Fitting a nanobody to an archaeal ribonuclease P protein

The target is ribonuclease P protein component 4 from the TACK group of archaea, a subunit of the enzyme that trims precursor tRNAs. The sequence used may be only one domain of it.

Target sequence: MKGKSEIRDLARQRIRWLFKLAYDETRKGNYGRARRYAELIIRVAEKGKIRVPRSIKRSICKNCRVILIPGLTARVRIRSEGSKGSHVIVTCTLCGWMKRYYIKAGIYEKKGEGVNKGSKA

The binder is a nanobody, a single antibody domain that reaches its target mainly through three loops, CDR1 to CDR3.

Starting nanobody: QVQLVESGGGLVQAGGSLRLSCAASGYVFNFDLLGWYRQAPGKERELVAGIIIFFGFIYYADSVKGRFTISRDNAKNTVYLQMNSLKPEDTAVYYCAAFDLDDDRLNYWGQGTQVTVSS

This is the structural model for those sequences.
Amino acid sequence: MKGKSEIRDLARQRIRWLFKLAYDETRKGNYGRARRYAELIIRVAEKGKIRVPRSIKRSICKNCRVILIPGLTARVRIRSEGSKGSHVIVTCTLCGWMKRYYIKAGIYEKKGEGVNKGSKA
Amino acid sequence: QVQLVESGGGLVQAGGSLRLSCAASGYVFNFDLLGWYRQAPGKERELVAGIIIFFGFIYYADSVKGRFTISRDNAKNTVYLQMNSLKPEDTAVYYCAAFDLDDDRLNYWGQGTQVTVSS
Repeated sequence: MKGKSEIRDLARQRIRWLFKLAYDETRKGNYGRARRYAELIIRVAEKGKIRVPRSIKRSICKNCRVILIPGLTARVRIRSEGSKGSHVIVTCTLCGWMKRYYIKAGIYEKKGEGVNKGSKA
Repeated sequence: QVQLVESGGGLVQAGGSLRLSCAASGYVFNFDLLGWYRQAPGKERELVAGIIIFFGFIYYADSVKGRFTISRDNAKNTVYLQMNSLKPEDTAVYYCAAFDLDDDRLNYWGQGTQVTVSS
């Protein structure tokens, strides 16, 4: 009988394996099969009571469930905005779903020296 | 807590090369983006090169494409910037940075390392 830790580890291994399969099917253009593997990832995580790894979760289109592969099924753009930071824009080329990631410049504002705290919450 | 420490900066003649290193304490490679920024006197800080980890996507600013190469060594928790064919306009303080794209409170910057390229 396996303990909870071993069950969670097995679920993580299955998720990584399913992601490889989904990735490979996406590269072959088999988007229906890729989406089925992506859906299985979600179910394995639920059954194993673990979270889908963040890197895998972000690589699955939230609208059409295809694997997002830059240059194939996803367009990735980075816009630098100087001291305000950068934007990463990921677009699914199959269904048009888009996600913007904001990267603050990480401007180190010294507290207590009168520096403006210009961040929005 | 994550600390980023840059090294490898210095004075170099135009056409020369430098390799910057960014050693991380803590588990930096859980972040979404690892990158190098630079800031020249009187100019805004700009992203020079970056790695979007979950995509394996590498970005370079147009001004450095073909001359600079970003890489990482997961075993050493280290990010590198190989800078070749250096020009005086590459003179700047270079910052290593690690970012969480969902939580800006987990954004970390190094202290910076000076790169000066003499003509």

Residues are numbered straight along each chain, not by an antibody scheme. Every structure and every verdict below was computed; nothing was measured in a laboratory.

In the starting model, the nanobody lay across a helix and neighboring strands and loops of the target. Its Asp32, Asp100 and Asp102 faced the target's helix, where Asp32 and Asp102 formed salt bridges with Arg54 and Arg58, and Asp100 with Arg54. CDR2 supplied Phe54, Phe55, Phe57 and Tyr59, which covered a largely greasy surface including Pro70, Val76 and Ile78. From CDR3, Phe99 and Leu101 met Ile103, while Asp104 paired with Lys104. Framework Trp109 rested on Ala105 and Gly106. Each mutant below was built on the running best, which at first was this design.

The Y59L/N107F mutant changed two loops. Tyr59, in CDR2, had lain against the target's Ile78, and Asn107, in CDR3, had only grazed Lys104. The pair was predicted to be severely damaging, and the starting design stayed the running best. The modelled nanobody no longer settled in a reliable position. Leucine is greasy but lacks tyrosine's ring, a possible cost at 59, though the two swaps cannot be separated.

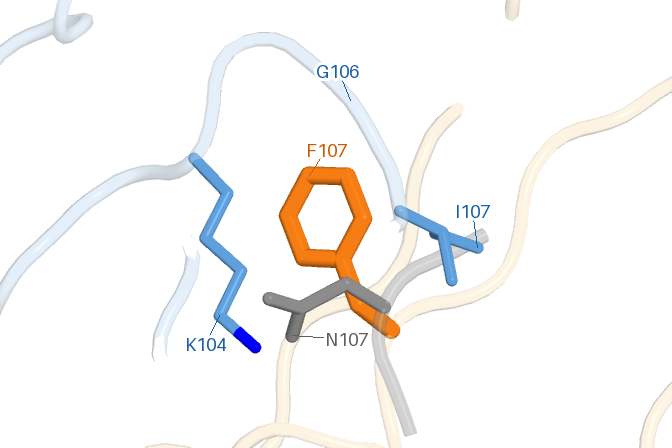
N107F, with the old side chain gray, the new one orange, and the target's Lys104, Gly106 and Ile107 blue. The close-ups each come from a single predicted structure, whose polar contacts are dashed; some don't hold up in repeat predictions, and the text doesn't count them.

F54Y/D102L came next. Phe54 in CDR2 had covered Ser55 and Arg58 on the target's helix, and Asp102 in CDR3 had bridged Arg54 and Arg58. Predicted affinity fell sharply, so this mutant was set aside. Its placement on the target was too uncertain to read contacts from. Leucine carries no charge to answer two arginines, which probably contributed.

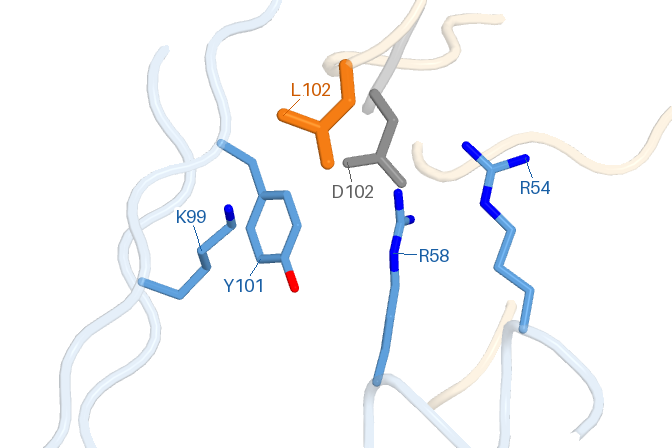
D102L laid onto the earlier design's pose, with the target's Arg54, Arg58, Lys99 and Tyr101.

D32W/F55N/L101D touched all three CDRs. Asp32 had held its salt bridges to Arg54 and Arg58, Phe55 had filled a patch of Ser59, Leu68, Pro70, Val76 and Val90, and Leu101 had rested on Tyr101 and Ile103. The calculation strongly disfavored the trio, and the running best was unchanged. No dependable arrangement emerged. Polar asparagine is a poor match for a mostly greasy patch, one plausible reason among three swaps.

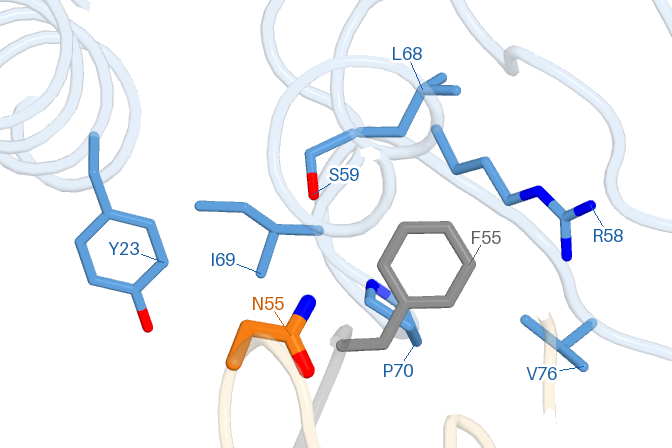
F55N near the target's Tyr23, Arg58, Ser59, Leu68, Ile69, Pro70 and Val76.

D104Q/R105E/L106K rewrote a stretch of CDR3. Asp104 had both touched and salt-bridged the target's Lys104; Arg105 and Leu106 had no steady contact with the target. This mutant was predicted to stabilize the complex, a plain gain, and became the running best. Gln104 still rested on Lys104, without the salt bridge, while positions 105 and 106 stayed clear of the target. Framework Glu44 gained contact with Ser83. These contacts do not clearly explain the gain, nor show which swap earned it.

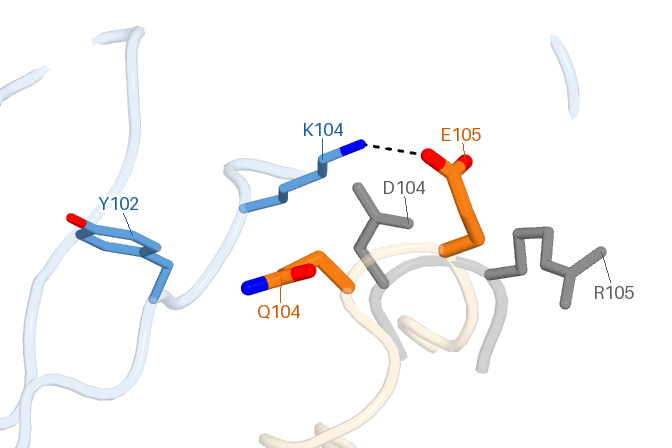
D104Q and R105E beside the target's Tyr102 and Lys104.

F55H/F57K/Y59K put three polar or charged side chains into CDR2. Phe55 now covered Leu68, Pro70, Val76 and Val90, Phe57 lay on Pro70 and Val76, and Tyr59 on Ile78. The mutant was predicted to destabilize the complex badly and was not carried forward. The nanobody lost its well-defined seat in the model. Lysine's charge is costly to bury against greasy residues, a likely problem at 57 and 59.

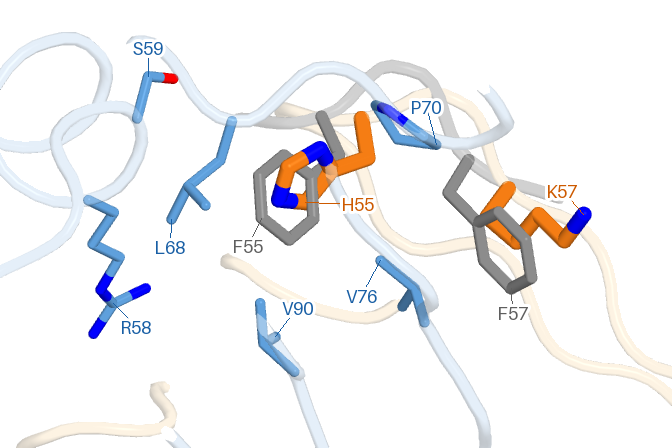
F55H and F57K over the target's Arg58, Ser59, Leu68, Pro70, Val76 and Val90.

Y59F/N107E returned to two earlier positions. Tyr59 still lay on Ile78, and Asn107 still only brushed Lys104. Predicted affinity fell, plainly though not drastically, and the running best held its place. Phe59 kept the Ile78 contact, and Glu107 even formed a salt bridge with Lys104. Elsewhere, Glu44 lost its hydrogen bond to the backbone of Ser83, and Ile52 lost contact with Ile78. Those losses may have outweighed the new charge pair.

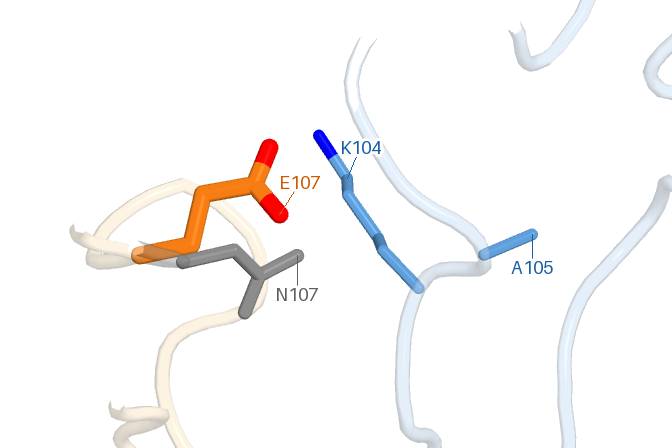
N107E beside the target's Lys104 and Ala105.

D32Q/L33V/D100E altered CDR1 and CDR3. Asp32 had bridged Arg54 and Arg58, Leu33 had lightly met Val88 and Ile103, and Asp100 had bridged Arg54. The mutant was predicted to be highly damaging, leaving the running best in place. Its position on the target could not be modelled with confidence. Glutamine is about the size of glutamate but neutral, so lost charge at 32 is a reasonable suspect; E100 kept its charge, and its effect is unresolved.

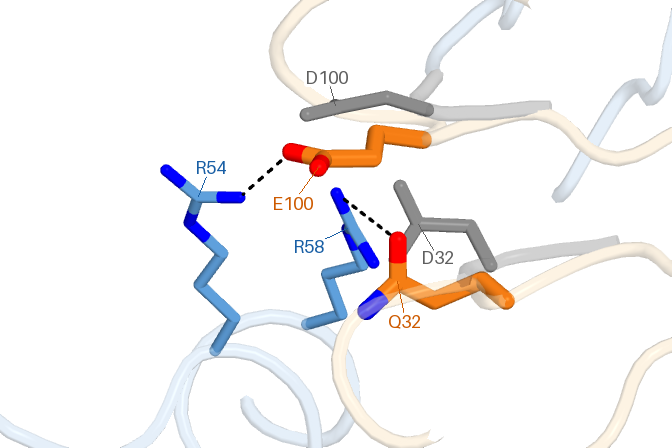
D32Q and D100E facing the target's Arg54 and Arg58.

F55I/F57L/F99Y kept greasy side chains in CDR2 and added a hydroxyl in CDR3. Phe55 had covered Leu68, Pro70, Val76 and Val90, Phe57 had covered Pro70 and Val76, and Phe99 had met Ile103. The calculation disfavored this combination by a wide margin, and it was dropped. The model gave no trustworthy docking. Being greasy was evidently not enough for the set; losing the broad ring at 57 may have hurt.

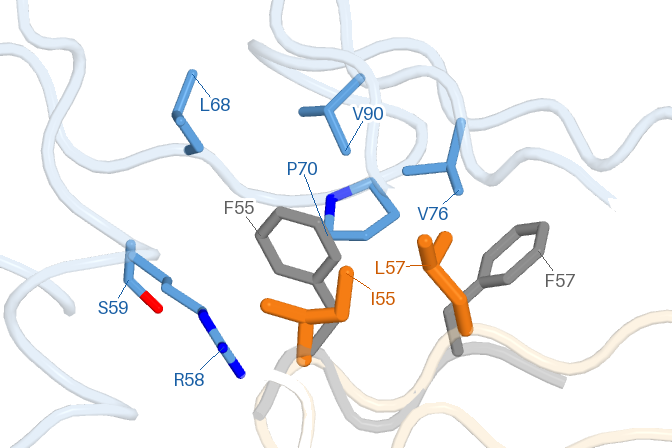
F55I and F57L laid onto the earlier design's pose, with the target's Arg58, Ser59, Leu68, Pro70, Val76 and Val90.

F55L/L101F moved an aromatic ring out of CDR2 and put one into CDR3. Phe55 had its four greasy neighbors, and Leu101 lay on Tyr101 and Ile103. The pair was predicted to be advantageous, a plain step up, and became the running best. Leu55 kept Pro70 and Val90, while Phe101 held its old partners and reached Arg58 and Val88. The backbone of Phe54 also gained a hydrogen bond to Ser59. Phenylalanine's larger surface at 101 may have helped, but the swaps were not tested apart.

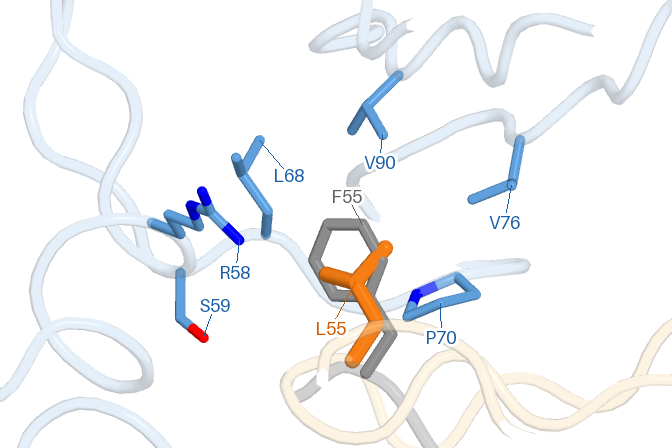
F55L among the target's Arg58, Ser59, Leu68, Pro70, Val76 and Val90.

F57V/Q104E followed. Phe57 had lain on Pro70 and Val76, and Gln104 on Lys104. Predicted affinity dropped steeply, and the running best stood. Yet Val57 and Glu104 touched the same residues as before, while Leu55 traded Val90 for Val76. Valine offers less surface than phenylalanine, but the contacts alone do not account for so large a fall.

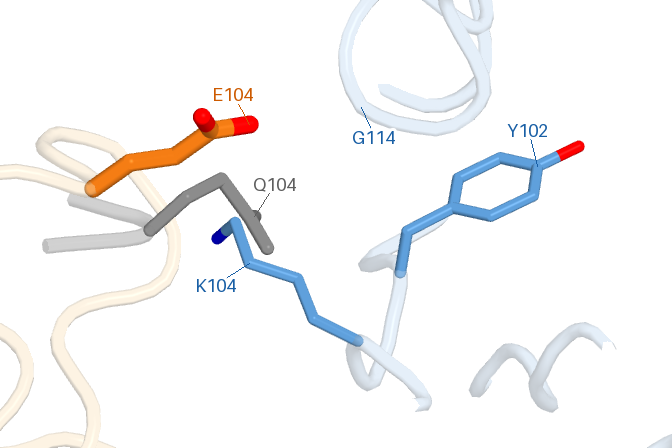
Q104E near the target's Tyr102, Lys104 and Gly114.

I52R/F57M/F99I changed CDR2 twice and CDR3 once. Ile52 had rested on Val88, Phe57 on Pro70 and Val76, and Phe99 on Ile103. This mutant was predicted to be severely destabilizing and went no further. No settled interface could be read from the model. Arginine's charge sits poorly beside valine, a likely cost at 52, with the other swaps also in play.

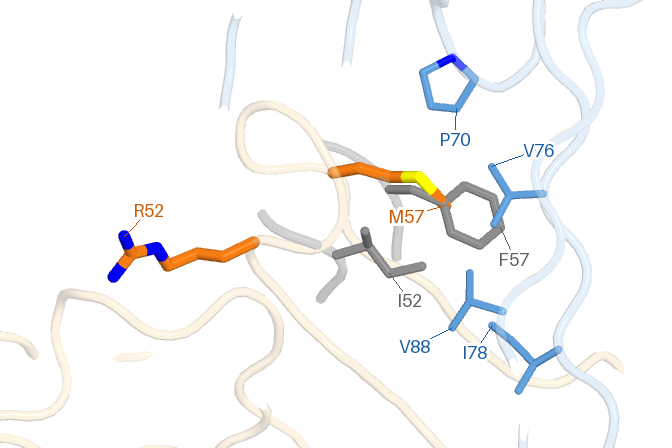
F57M and I52R near the target's Pro70, Val76, Ile78 and Val88.

D32S/F54M addressed the side of the nanobody facing the helix. Asp32 had its salt bridges to Arg54 and Arg58; Phe54 touched Ser55, Arg58 and Tyr101, with its backbone bonded to Ser59. The calculation came out heavily against the pair, and the running best remained. The modelled complex lost its definition. Serine is polar but uncharged, so it could not replace aspartate's pairing with the arginines.

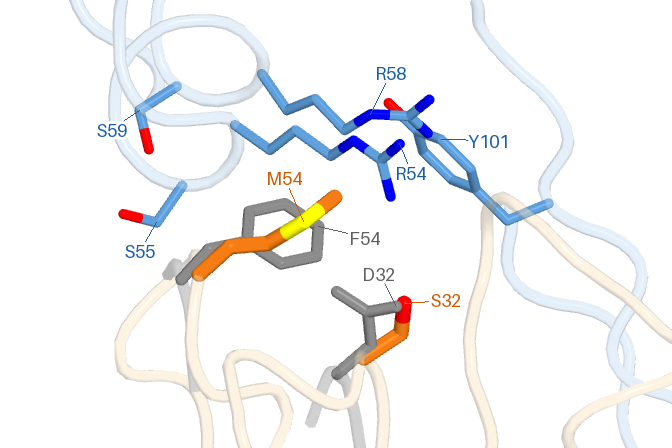
F54M and D32S beside the target's Arg54, Ser55, Arg58, Ser59 and Tyr101.

I53T/G56D/Y59F stayed within CDR2. Ile53 and Gly56 had no steady contact with the target, and Tyr59 lay on Ile78. Predicted affinity rose plainly, and the mutant became the running best. Thr53 and Asp56 still made no steady contact, and Phe59 kept Ile78. Shedding a hydroxyl beside isoleucine may suit the site, but the unchanged contacts do not explain the gain.

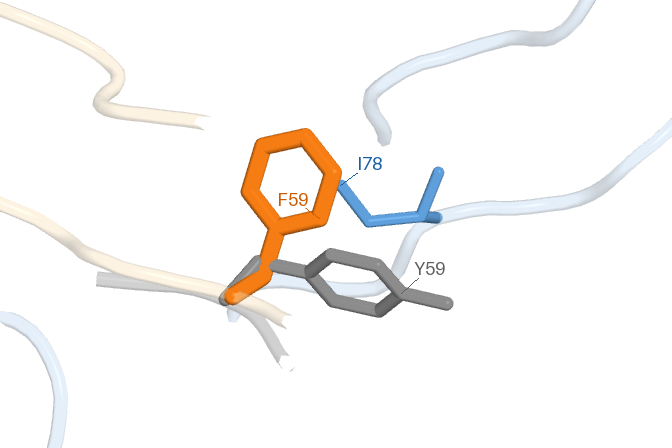
Y59F against the target's Ile78.

I52L/L55Q/F59A came next in CDR2. Ile52 had touched Val88, Leu55 had covered Leu68, Pro70 and Val90, and Phe59 had met Ile78. The trio was predicted to be damaging, to a plain degree, and was left behind. The nanobody shifted on the target. Leu52 kept Val88, Gln55 turned to Ser59 with a hydrogen bond, and Ala59 touched Val76, Arg77 and Ile78. Framework Glu44 and Leu47 gained contacts, but Phe54 lost its backbone bond to Ser59. Giving up leucine's greasy cover at 55 is a probable cost.

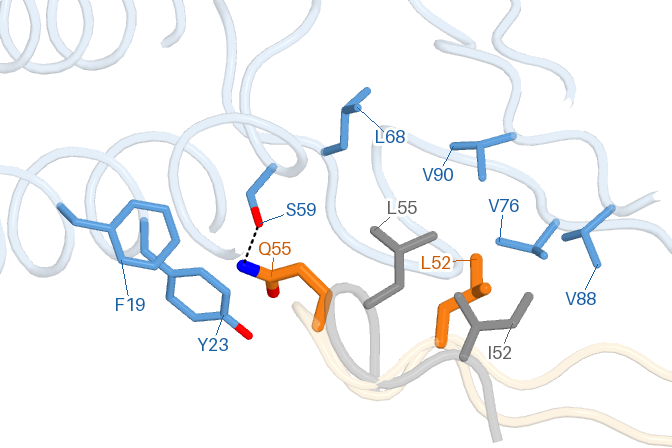
L55Q and I52L near the target's Phe19, Tyr23, Ser59, Leu68, Val76, Val88 and Val90.

D32A/F54R/D102F removed two acids and added a base. Asp32 and Asp102 had both bridged Arg54 and Arg58, and Phe54 had touched Ser55, Arg58 and Tyr101. The mutant was predicted to be profoundly damaging, and the running best did not change. The model found no convincing placement. Arginine at 54 would add positive charge near the target's own arginines just as two balancing acids vanished, a likely source of repulsion.

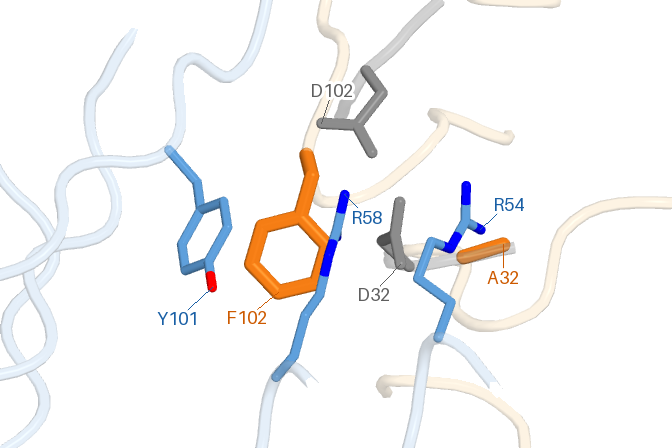
D102F and D32A laid onto the earlier design's pose, with the target's Arg54, Arg58 and Tyr101.

F54Y/F57L/F59L trimmed or decorated three CDR2 rings. Phe54 had its contacts with Ser55, Arg58 and Tyr101, Phe57 lay on Pro70 and Val76, and Phe59 on Ile78. The calculation disfavored the mutant strongly, so it was not adopted. Tyr54 lost Tyr101 and the backbone bond to Ser59; Leu57 kept its partners, and Leu59 added Val76. Leu55 lost Leu68 and Val90. The smaller side chains at 57 and 59 may have loosened the greasy cover, though many contacts survived.

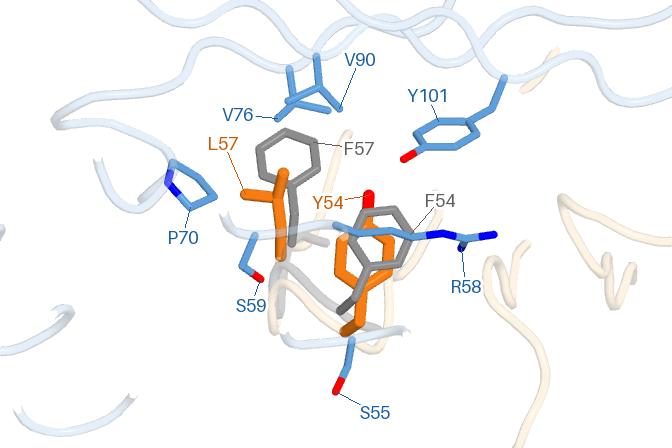
F54Y and F57L near the target's Ser55, Arg58, Ser59, Pro70, Val76, Val90 and Tyr101.

The overall best was therefore the I53T/G56D/Y59F mutant, which also carried F55L/L101F and D104Q/R105E/L106K. It was predicted to bind much more strongly than the starting design.

Final nanobody: QVQLVESGGGLVQAGGSLRLSCAASGYVFNFDLLGWYRQAPGKERELVAGIITFLDFIFYADSVKGRFTISRDNAKNTVYLQMNSLKPEDTAVYYCAAFDFDDQEKNYWGQGTQVTVSS

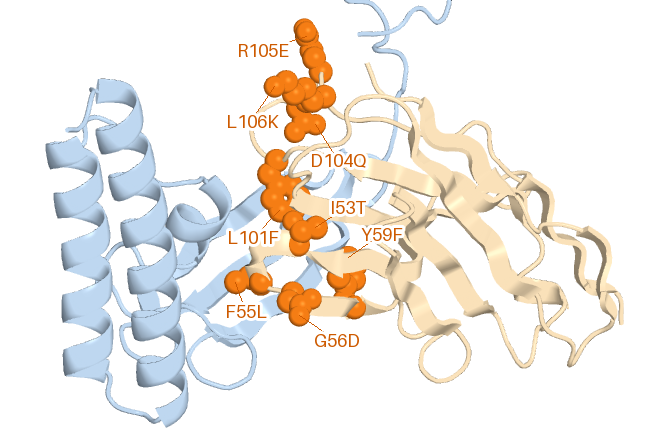
The whole final complex, with the target pale blue, the binder pale orange, and the side chains that differ from the start shown as orange spheres.

What does this target want from a binder? Most swaps were tested in company, so these are leanings of the predictions, not isolated effects. Facing the target's Arg54 and Arg58, they favor aspartate at 32, 100 and 102. Every replacement tried there came in a disfavored mutant, including glutamate at 100.

Over the greasy strands and loops, they favor phenylalanine at 54 and 57, leucine at 55, and an aromatic at 59. At 55, asparagine, histidine, isoleucine and glutamine all appeared in losing mutants. Phe59 appeared in one losing and one winning mutant, so its edge over tyrosine is uncertain. Isoleucine at 52 is the safer choice beside Val88, as arginine and leucine both came in losing sets.

In CDR3, the predictions favor phenylalanine at 99 and 101, against Ile103 and Tyr101. Near Lys104, glutamine at 104 did well, and an added acid at 104 or 107 brought no predicted benefit. Trp109, against Ala105, Gly106 and Ile107, was never varied, so keeping it is simply prudent. Above all, avoid removing the acids that face the arginines, placing charge against the greasy patch, or assuming that any greasy side chain can replace a ring.